The starting design was a 125-residue nanobody that sat against a Staphylococcus Bacterial toxin 50 domain-containing protein, mainly using CDR3 and the adjoining framework.

Target sequence: MKGKQTPSYTLLKNDELNKMLNQKFGTGRLIIENERKWKNKEIINFGQIIGKYYIDGKFIETKWGTVHYSKTGSHIIPNGKEGK

Starting nanobody: QVQLVESGGGVVQPGRSLRLSCAASGSIFRLNGAGWYRQAPGKQRELVASINFNTGSTNYADSVKGRFTISRDNSKNTMYLQMNSLKPEDTAVYYCYAFVNYSGGPYLGFLNLYWGQGTQVTVSS

A model of the two together, with the target as the first chain:
Amino acid sequence: MKGKQTPSYTLLKNDELNKMLNQKFGTGRLIIENERKWKNKEIINFGQIIGKYYIDGKFIETKWGTVHYSKTGSHIIPNGKEGK
Amino acid sequence: QVQLVESGGGVVQPGRSLRLSCAASGSIFRLNGAGWYRQAPGKQRELVASINFNTGSTNYADSVKGRFTISRDNSKNTMYLQMNSLKPEDTAVYYCYAFVNYSGGPYLGFLNLYWGQGTQVTVSS
């Protein structure tokens, strides 16, 4: 039985990630529920390796991340292609 | 604070064109991203086209590439979707959306996402 998934992590410093997010924000796929309810998340292909995500016992490098927008800031969770 | 008003929907025959408009009004500090989604009955909503107001870059769903063009006017508070060579598969309610950034600082702190009410596009004989 699989336990809890190990959290993904970024390989870049926050300043670099913020710079890329400022350039890429709004170009990805918005996560929307019930036709129009934006869930404050956006899946972006950043075009360069930004971190690793964990799947099937391995950490895998990725260019993809899900951006979580909040009132106090935004953070990027690396994941597989198209948010997998 | 911001309202998006769509117009230009209607009923047309296959192969014809329509132009949708989305006008933004209200307290707008800065538009960042905007675009169009659509939803047909029984289908999940899908991104049709988006534009980054800062870079001018556009993005299109594969199903509409080469037929649809998103653009903005000189005021930069109105955007358009030119829909050419319409097919029955394009029948859907089209919703415009826009991000308005109220944070003028060096980081993304606050984004407000606004949606239009939707406009029906029907492509049938």

All structures and binding changes here came from a computational model judging predicted interfaces, and none was measured. Numbering is sequential along each chain and follows no antibody scheme.

The binder's N32, F99, L108 and L111 gathered around target F25, with L108 also reaching target L21 and L111 reaching target Y69. Binder Y37 and Y97 lay against target L30, F110 against target K71, and L113 against target W38. Framework residues R45 and W115 met target I32, while Y37 and R45 hydrogen-bonded to the target backbone at L30 and E35, respectively.

## Round 1: CDR3 hydrophobics

The F99Y+L108P+F110W+L111V variant's predicted affinity was lower than that of the starting design, the first incumbent. The original side chains had covered target L21, F25, Y69 and K71, and the variant could not be placed reliably. Its substitutions were largely hydrophobic, so shape or loop conformation may have been the problem.

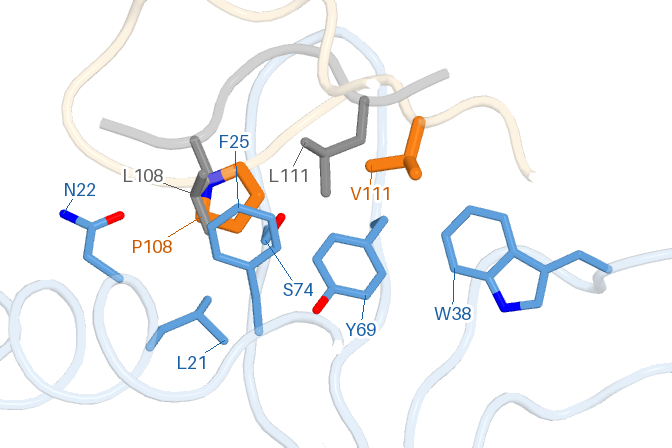
L108P and L111V near target L21, F25 and Y69, with old side chains gray, new ones orange and target residues blue. Throughout, dashed lines are the polar contacts of just the one model drawn; a bond that most other predictions lack is treated as absent in the text.

## Round 2: Along CDR3

In the Y97R+F99V+L108F+L113Y variant, the modelled interaction was weakened. No dependable binding mode emerged. A charge beside target L30 and a smaller side chain beside target F25 could each have disrupted hydrophobic packing.

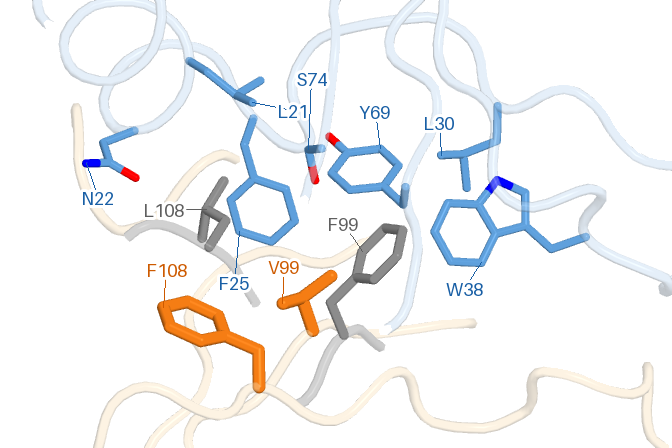
L108F and F99V, laid onto the incumbent's pose, near target L21, F25 and L30.

## Round 3: CDR1 and CDR2

After N32D+G33M+N59D, the binder was predicted to hold on more loosely than the incumbent. N32 had rested on target F25, G33 had grazed it, and N59 had lacked a steady partner. Charge and bulk may have been unwelcome near that ring, but the new placement was too uncertain to tell.

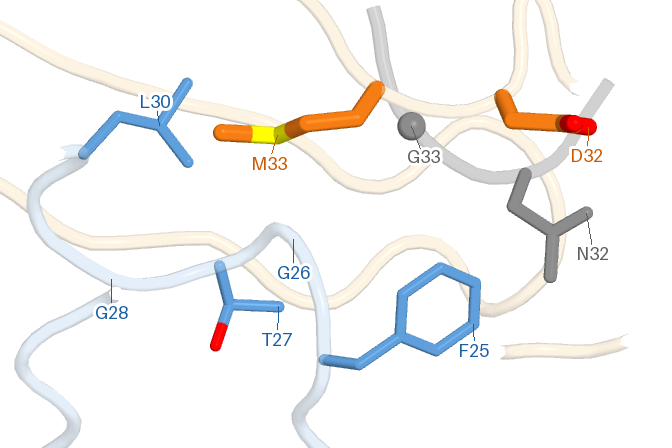
G33M and N32D beside target F25, G26 and T27.

## Round 4: CDR1 and CDR3

In the N32T+F99V+F110V+L113P variant, computed binding was weaker than in the incumbent. The replaced residues had met target F25, K71 and W38, and the variant found no convincing orientation. It had shed two aromatic rings and gained a backbone-restricting proline, any of which might have mattered.

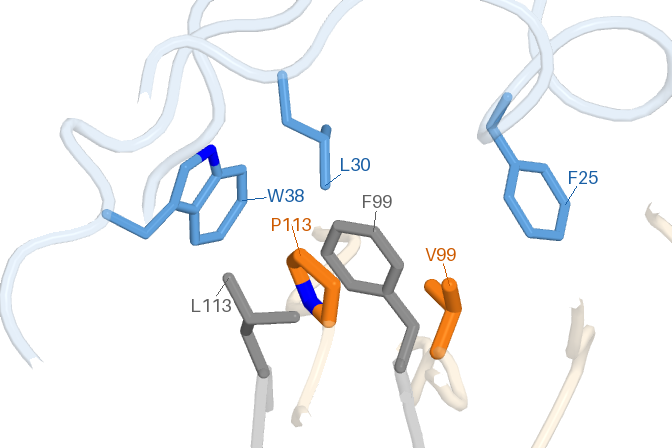
F99V and L113P with target F25, L30 and W38.

## Round 5: Charges in CDR3

Y97R+L108R+F110K+L111E weakened the predicted interaction. The new contacts could not be trusted, but the old ones had included target L21, F25, L30 and Y69. Such a largely nonpolar surface would offer charged groups little in return for giving up their water.

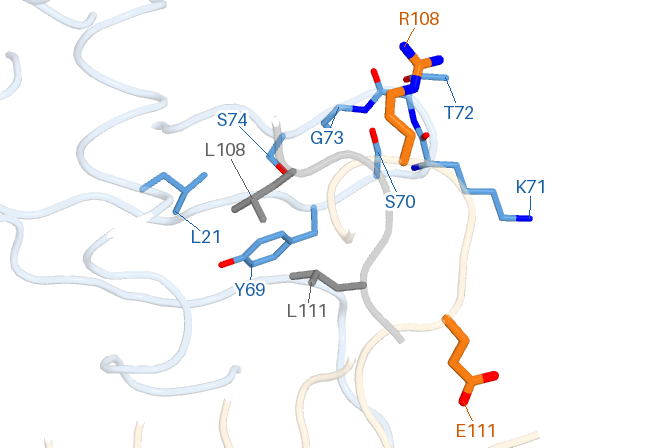
L108R and L111E, laid onto the incumbent's pose, near target L21, Y69 and K71.

## Round 6: Positions 32 and 111

With N32L+L111I, binding was expected to be comparable, and the incumbent stayed. L32 leaned on target F25 as the asparagine had, while I111 kept target Y69 but lost F25. Either both substitutions were tolerated or their effects cancelled.

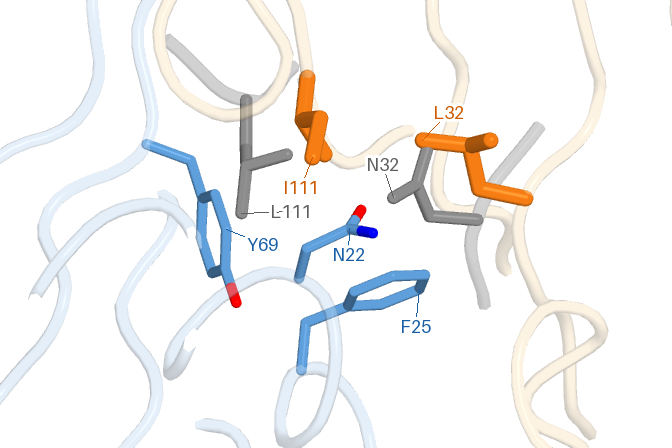
L111I and N32L near target N22, F25 and Y69, with the old binder laid onto the new pose.

## Round 7: CDR1 and CDR3 again

The N32S+F99E+F110L+L113G variant's computed affinity was lower than the incumbent's. Its pose was unresolved. Plausibly, glutamate was a poor replacement for the ring beside target F25, and glycine left nothing to cover target W38.

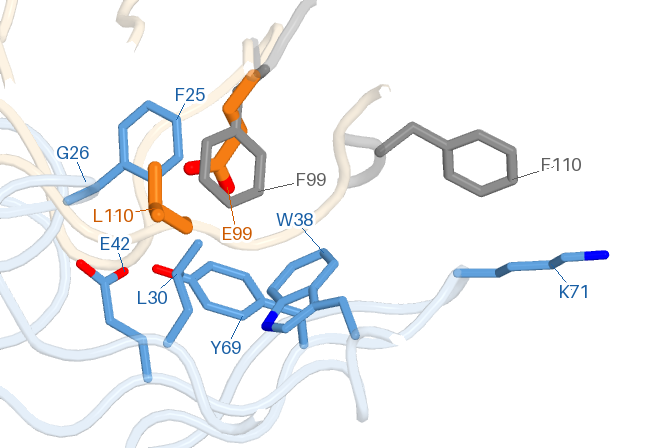
F99E and F110L, laid onto the incumbent's pose, near target F25, W38 and K71.

## Round 8: Positions 32 and 57

In the N32L+S57F variant, the predicted interaction was greatly strengthened, and it became the incumbent. L32 stayed on target F25. Where S57 had made no steady contact, F57 lay across target K24 and T27, whose methylene and methyl groups can support a ring. Binder S50 also gained packing and a hydrogen bond to the backbone at target T27, although binder R45 left target I32 and approached the like-charged target R36.

Since N32L had featured in the neutral round 6, F57 was the likelier source of the gain, though it was never tested alone.

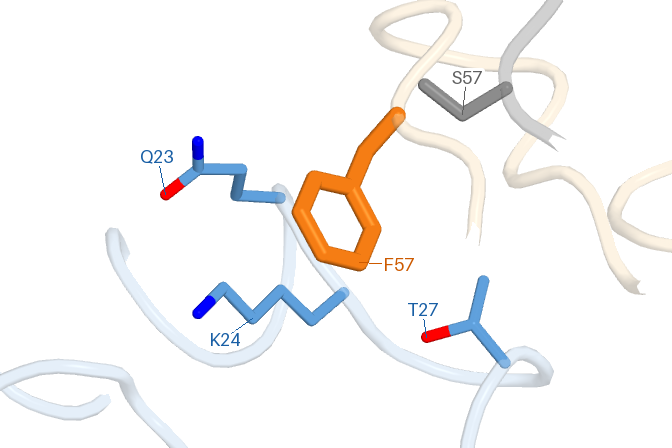
S57F with target Q23, K24 and T27.

## Round 9: CDR2 and the middle of CDR3

After T55S+L108P+G109K, the modelled binder held on more tightly than the incumbent, and all three substitutions were carried forward. S55 kept the threonine's packing and hydrogen bond to the backbone at target Q23, and K109, like the glycine, only skimmed target S70 and K71. By now L108 had been merely brushing target Y69 and S74, whereas P108 settled against Y69. Proline sits well on aromatic rings and stiffens loops, which may have helped here, though it had also been part of round 1's weaker combination.

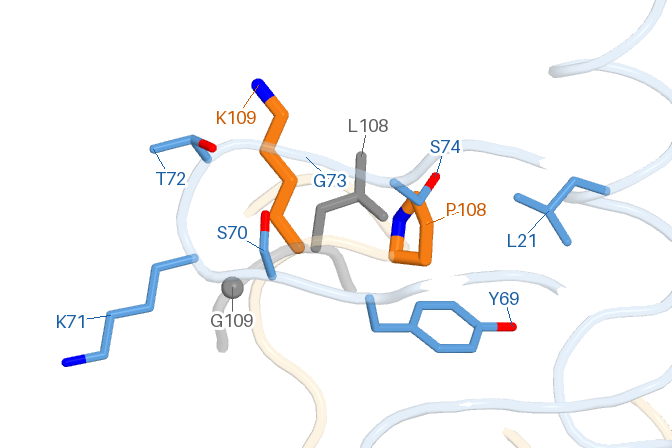
L108P and G109K near target Y69, S70, K71 and S74.

## Round 10: Positions 106 and 110

In the P106S+F110V variant, predicted binding was about as strong as in the incumbent, which was retained. Position 106 had no lasting contact either way. V110 reached target K71, which F110 no longer engaged, but no net benefit followed.

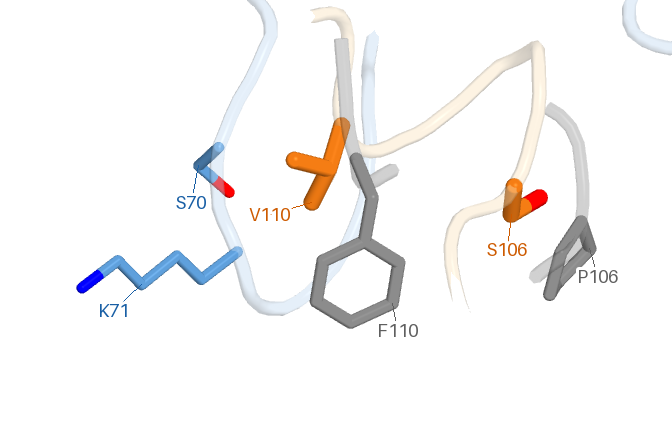
F110V and P106S with target S70 and K71.

## Round 11: Positions 57, 110 and 113

F57S+F110E+L113A greatly weakened the computed interaction. S57 only grazed the target K24 and T27 surface that the ring had covered, consistent with round 8, and E110 hardly reached target S70 and K71. A113 kept target W38 but lost L30, and binder W115 lost its hydrogen bond to the target R36 backbone, so position 57 need not have been the whole cause.

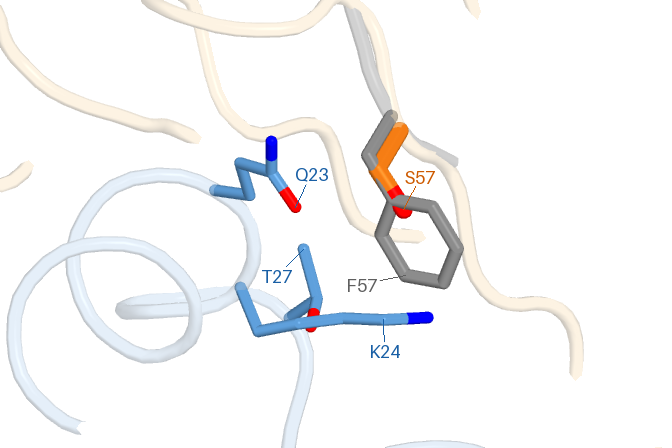
F57S beside target Q23, K24 and T27.

## Round 12: Positions 57 and 110

With F57Y+F110Q, binding was expected to be comparable, and neither substitution was kept. Y57 covered target K24 and T27 as phenylalanine had, suggesting that either ring would serve. Q110 replaced a disengaged side chain and made only glancing contact with target N40, S70 and K71.

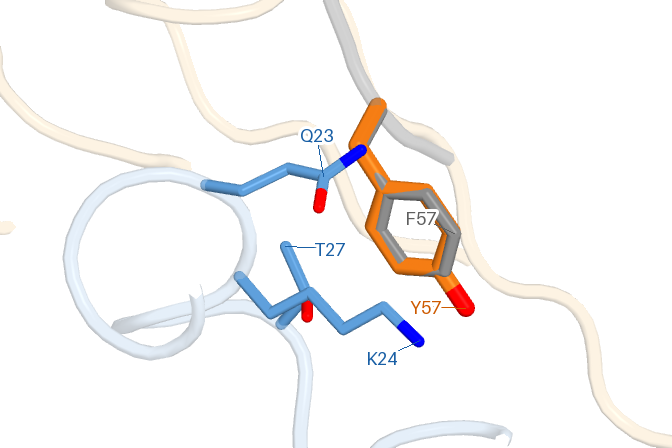
F57Y beside target Q23, K24 and T27.

## Round 13: Two serines and a proline

The S50N+S55G+P108I variant's predicted affinity was far lower than the incumbent's. I108 still met target Y69, and N50 kept target T27 while adding a hydrogen bond to the target G28 backbone. However, G55 let go of target Q23, and binder N52 lost its packing there along with its hydrogen bonds to the target backbone at N22 and F25. A loosened CDR2 network seemed the most likely explanation.

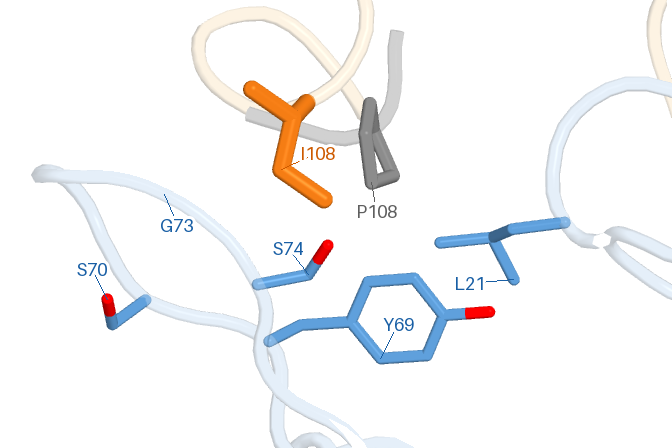
P108I near target L21, Y69 and S74.

## Round 14: Positions 50, 107 and 111

In the S50L+Y107D+L111R variant, the modelled interaction was severely weakened. S50 had fitted against target T27 and Y107 against target F25, while L111 had lacked a steady partner. The variant had no trustworthy placement, so crowding at 50 and the exchange of a ring for a charge at 107 remained conjectures.

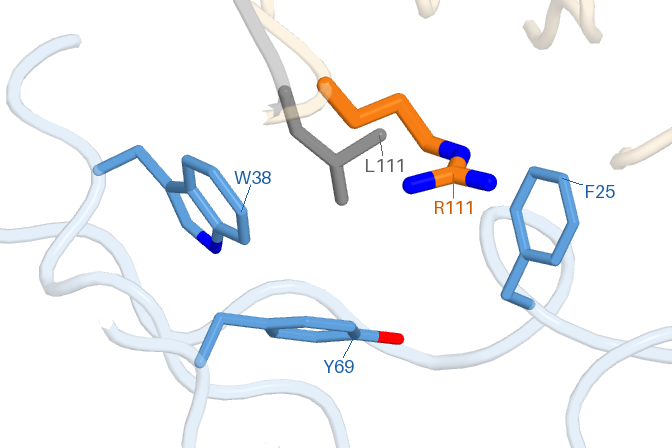
L111R, laid onto the incumbent's pose, near target F25, W38 and Y69.

## Round 15: Positions 51, 59 and 99

After I51A+N59L+F99I, the binder was predicted to hold on about as tightly as the incumbent, which stayed. Position 51 remained marginal, L59 gave up a hydrogen bond to the target T27 backbone, and I99 kept target G26 but lost L30 and W38. The contacts did not explain why these losses cost so little.

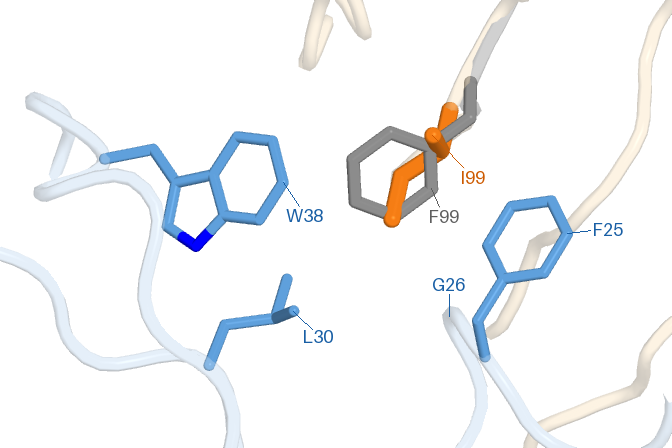
F99I with target F25, G26, L30 and W38.

## Round 16: Positions 32 and 57 again

In the L32M+F57L variant, computed binding was weaker than in the incumbent. M32 retained target F25, but L57 held target K24 without T27, and binder S50 lost its grip on T27 too. New contacts from binder P108 to target L21 and F25, and from binder F110 to target K71, apparently did not compensate. Leucine may have lacked a ring's breadth.

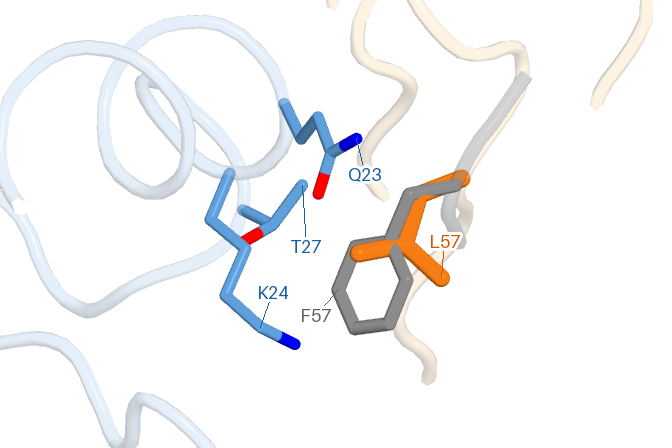
F57L beside target Q23, K24 and T27.

## Round 17: Positions 54, 55 and 107

N54F+S55D+Y107K sharply weakened the predicted interaction. Beforehand, N54 had brushed target N22, S55 had hydrogen-bonded to the target Q23 backbone, and Y107 had rested on target F25. No reliable arrangement remained, perhaps because both of the firmer contact positions now carried charges.

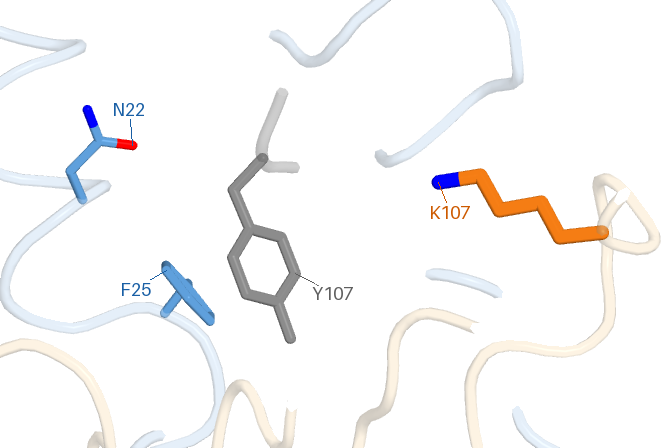
Y107K, laid onto the incumbent's pose, near target N22 and F25.

## Round 18: CDR2 and position 107

With I51T+N54V+F57I+Y107E, binding was expected to be much poorer. T51 lost a faint contact and V54 kept one. I57 retained target T27 but not K24, and E107 abandoned target F25. Binder N52 picked up packing against that ring, while binder Q39 lost its hydrogen bond to target E35. The two missing aromatics were the leading suspects.

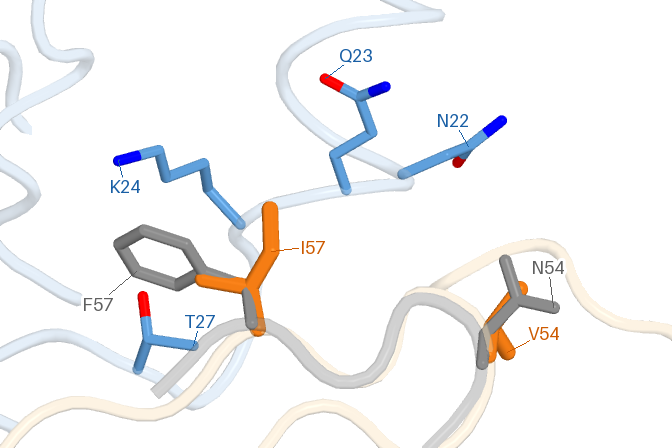
F57I and N54V near target N22, Q23, K24 and T27.

## Round 19: CDR2 and CDR3

The S50A+I51L+F110V+N112P variant's predicted affinity was higher than the incumbent's, and it took over. A50 stayed against target T27 without the serine's hydrogen bond, L51 remained peripheral, and position 112 still had no steady partner. Unlike the disengaged F110, V110 nestled against target N40, Y69 and S70 and made a backbone-to-backbone hydrogen bond with S70. Binder P108 also gained target L21.

F110V had not produced this fit in round 10, so its context probably mattered. P112 may have shaped the loop, although no variant isolated it.

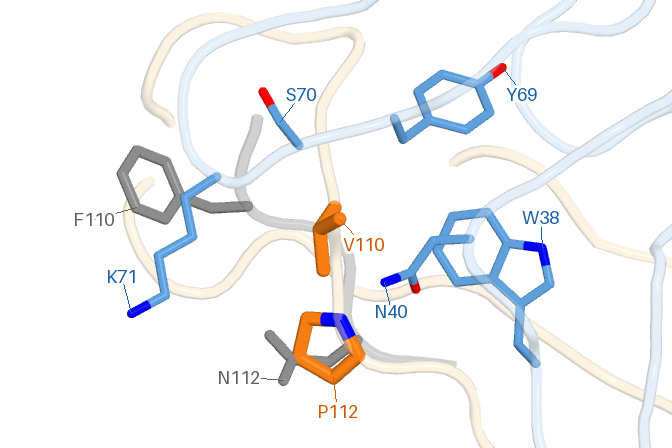
F110V and N112P near target N40, Y69 and S70, with the old binder laid onto the new pose.

## The resulting design

The round 19 variant was the best overall and was predicted to bind far better than the start. It carried N32L+S50A+I51L+T55S+S57F+L108P+G109K+F110V+N112P, and its interface was modelled with confidence.

Final nanobody: QVQLVESGGGVVQPGRSLRLSCAASGSIFRLLGAGWYRQAPGKQRELVAALNFNSGFTNYADSVKGRFTISRDNSKNTMYLQMNSLKPEDTAVYYCYAFVNYSGGPYPKVLPLYWGQGTQVTVSS

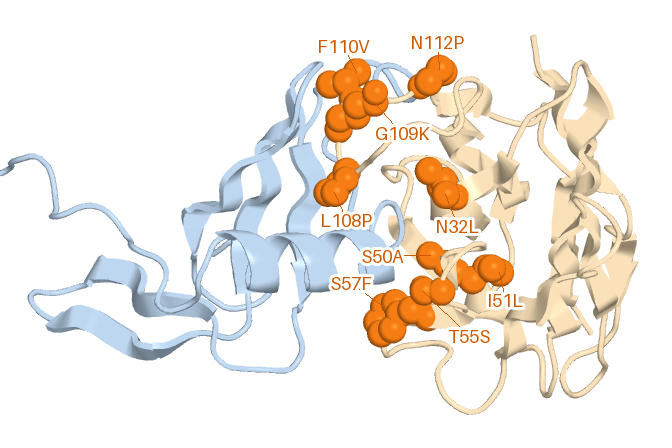
The whole final complex, with the target pale blue, the binder pale orange and side chains that differ from the start as orange spheres.

## What this target wanted

The predictions favored hydrophobic cover over target F25, L30 and W38. In the final binder, L32, F99, Y107, P108 and L111 surrounded target F25, while Y37, Y97, F99 and L113 covered target L30, the last two also reaching target W38. Framework Y37, Q39, R45 and W115 added hydrogen bonds alongside.

In CDR2, they favored an aromatic ring at 57, phenylalanine or tyrosine, broad enough to span target K24 and T27. With it went a small residue at 50, serine or threonine at 55, and N52, the latter two positions hydrogen-bonding to the target backbone between N22 and F25. In CDR3, the preferred combination set P108 and V110 against target Y69, with P112 nearby. Position 110 tolerated several side chains while it was loosely engaged.

The predictions disfavored variants that removed the ring at 57, put charges at 97, 99, 107, 108 or 111, cut L113 down to alanine or glycine, or disturbed the hydrogen bonds from 52 and 55. Because substitutions always came in groups, these preferences were firmer for the combinations than for any single residue.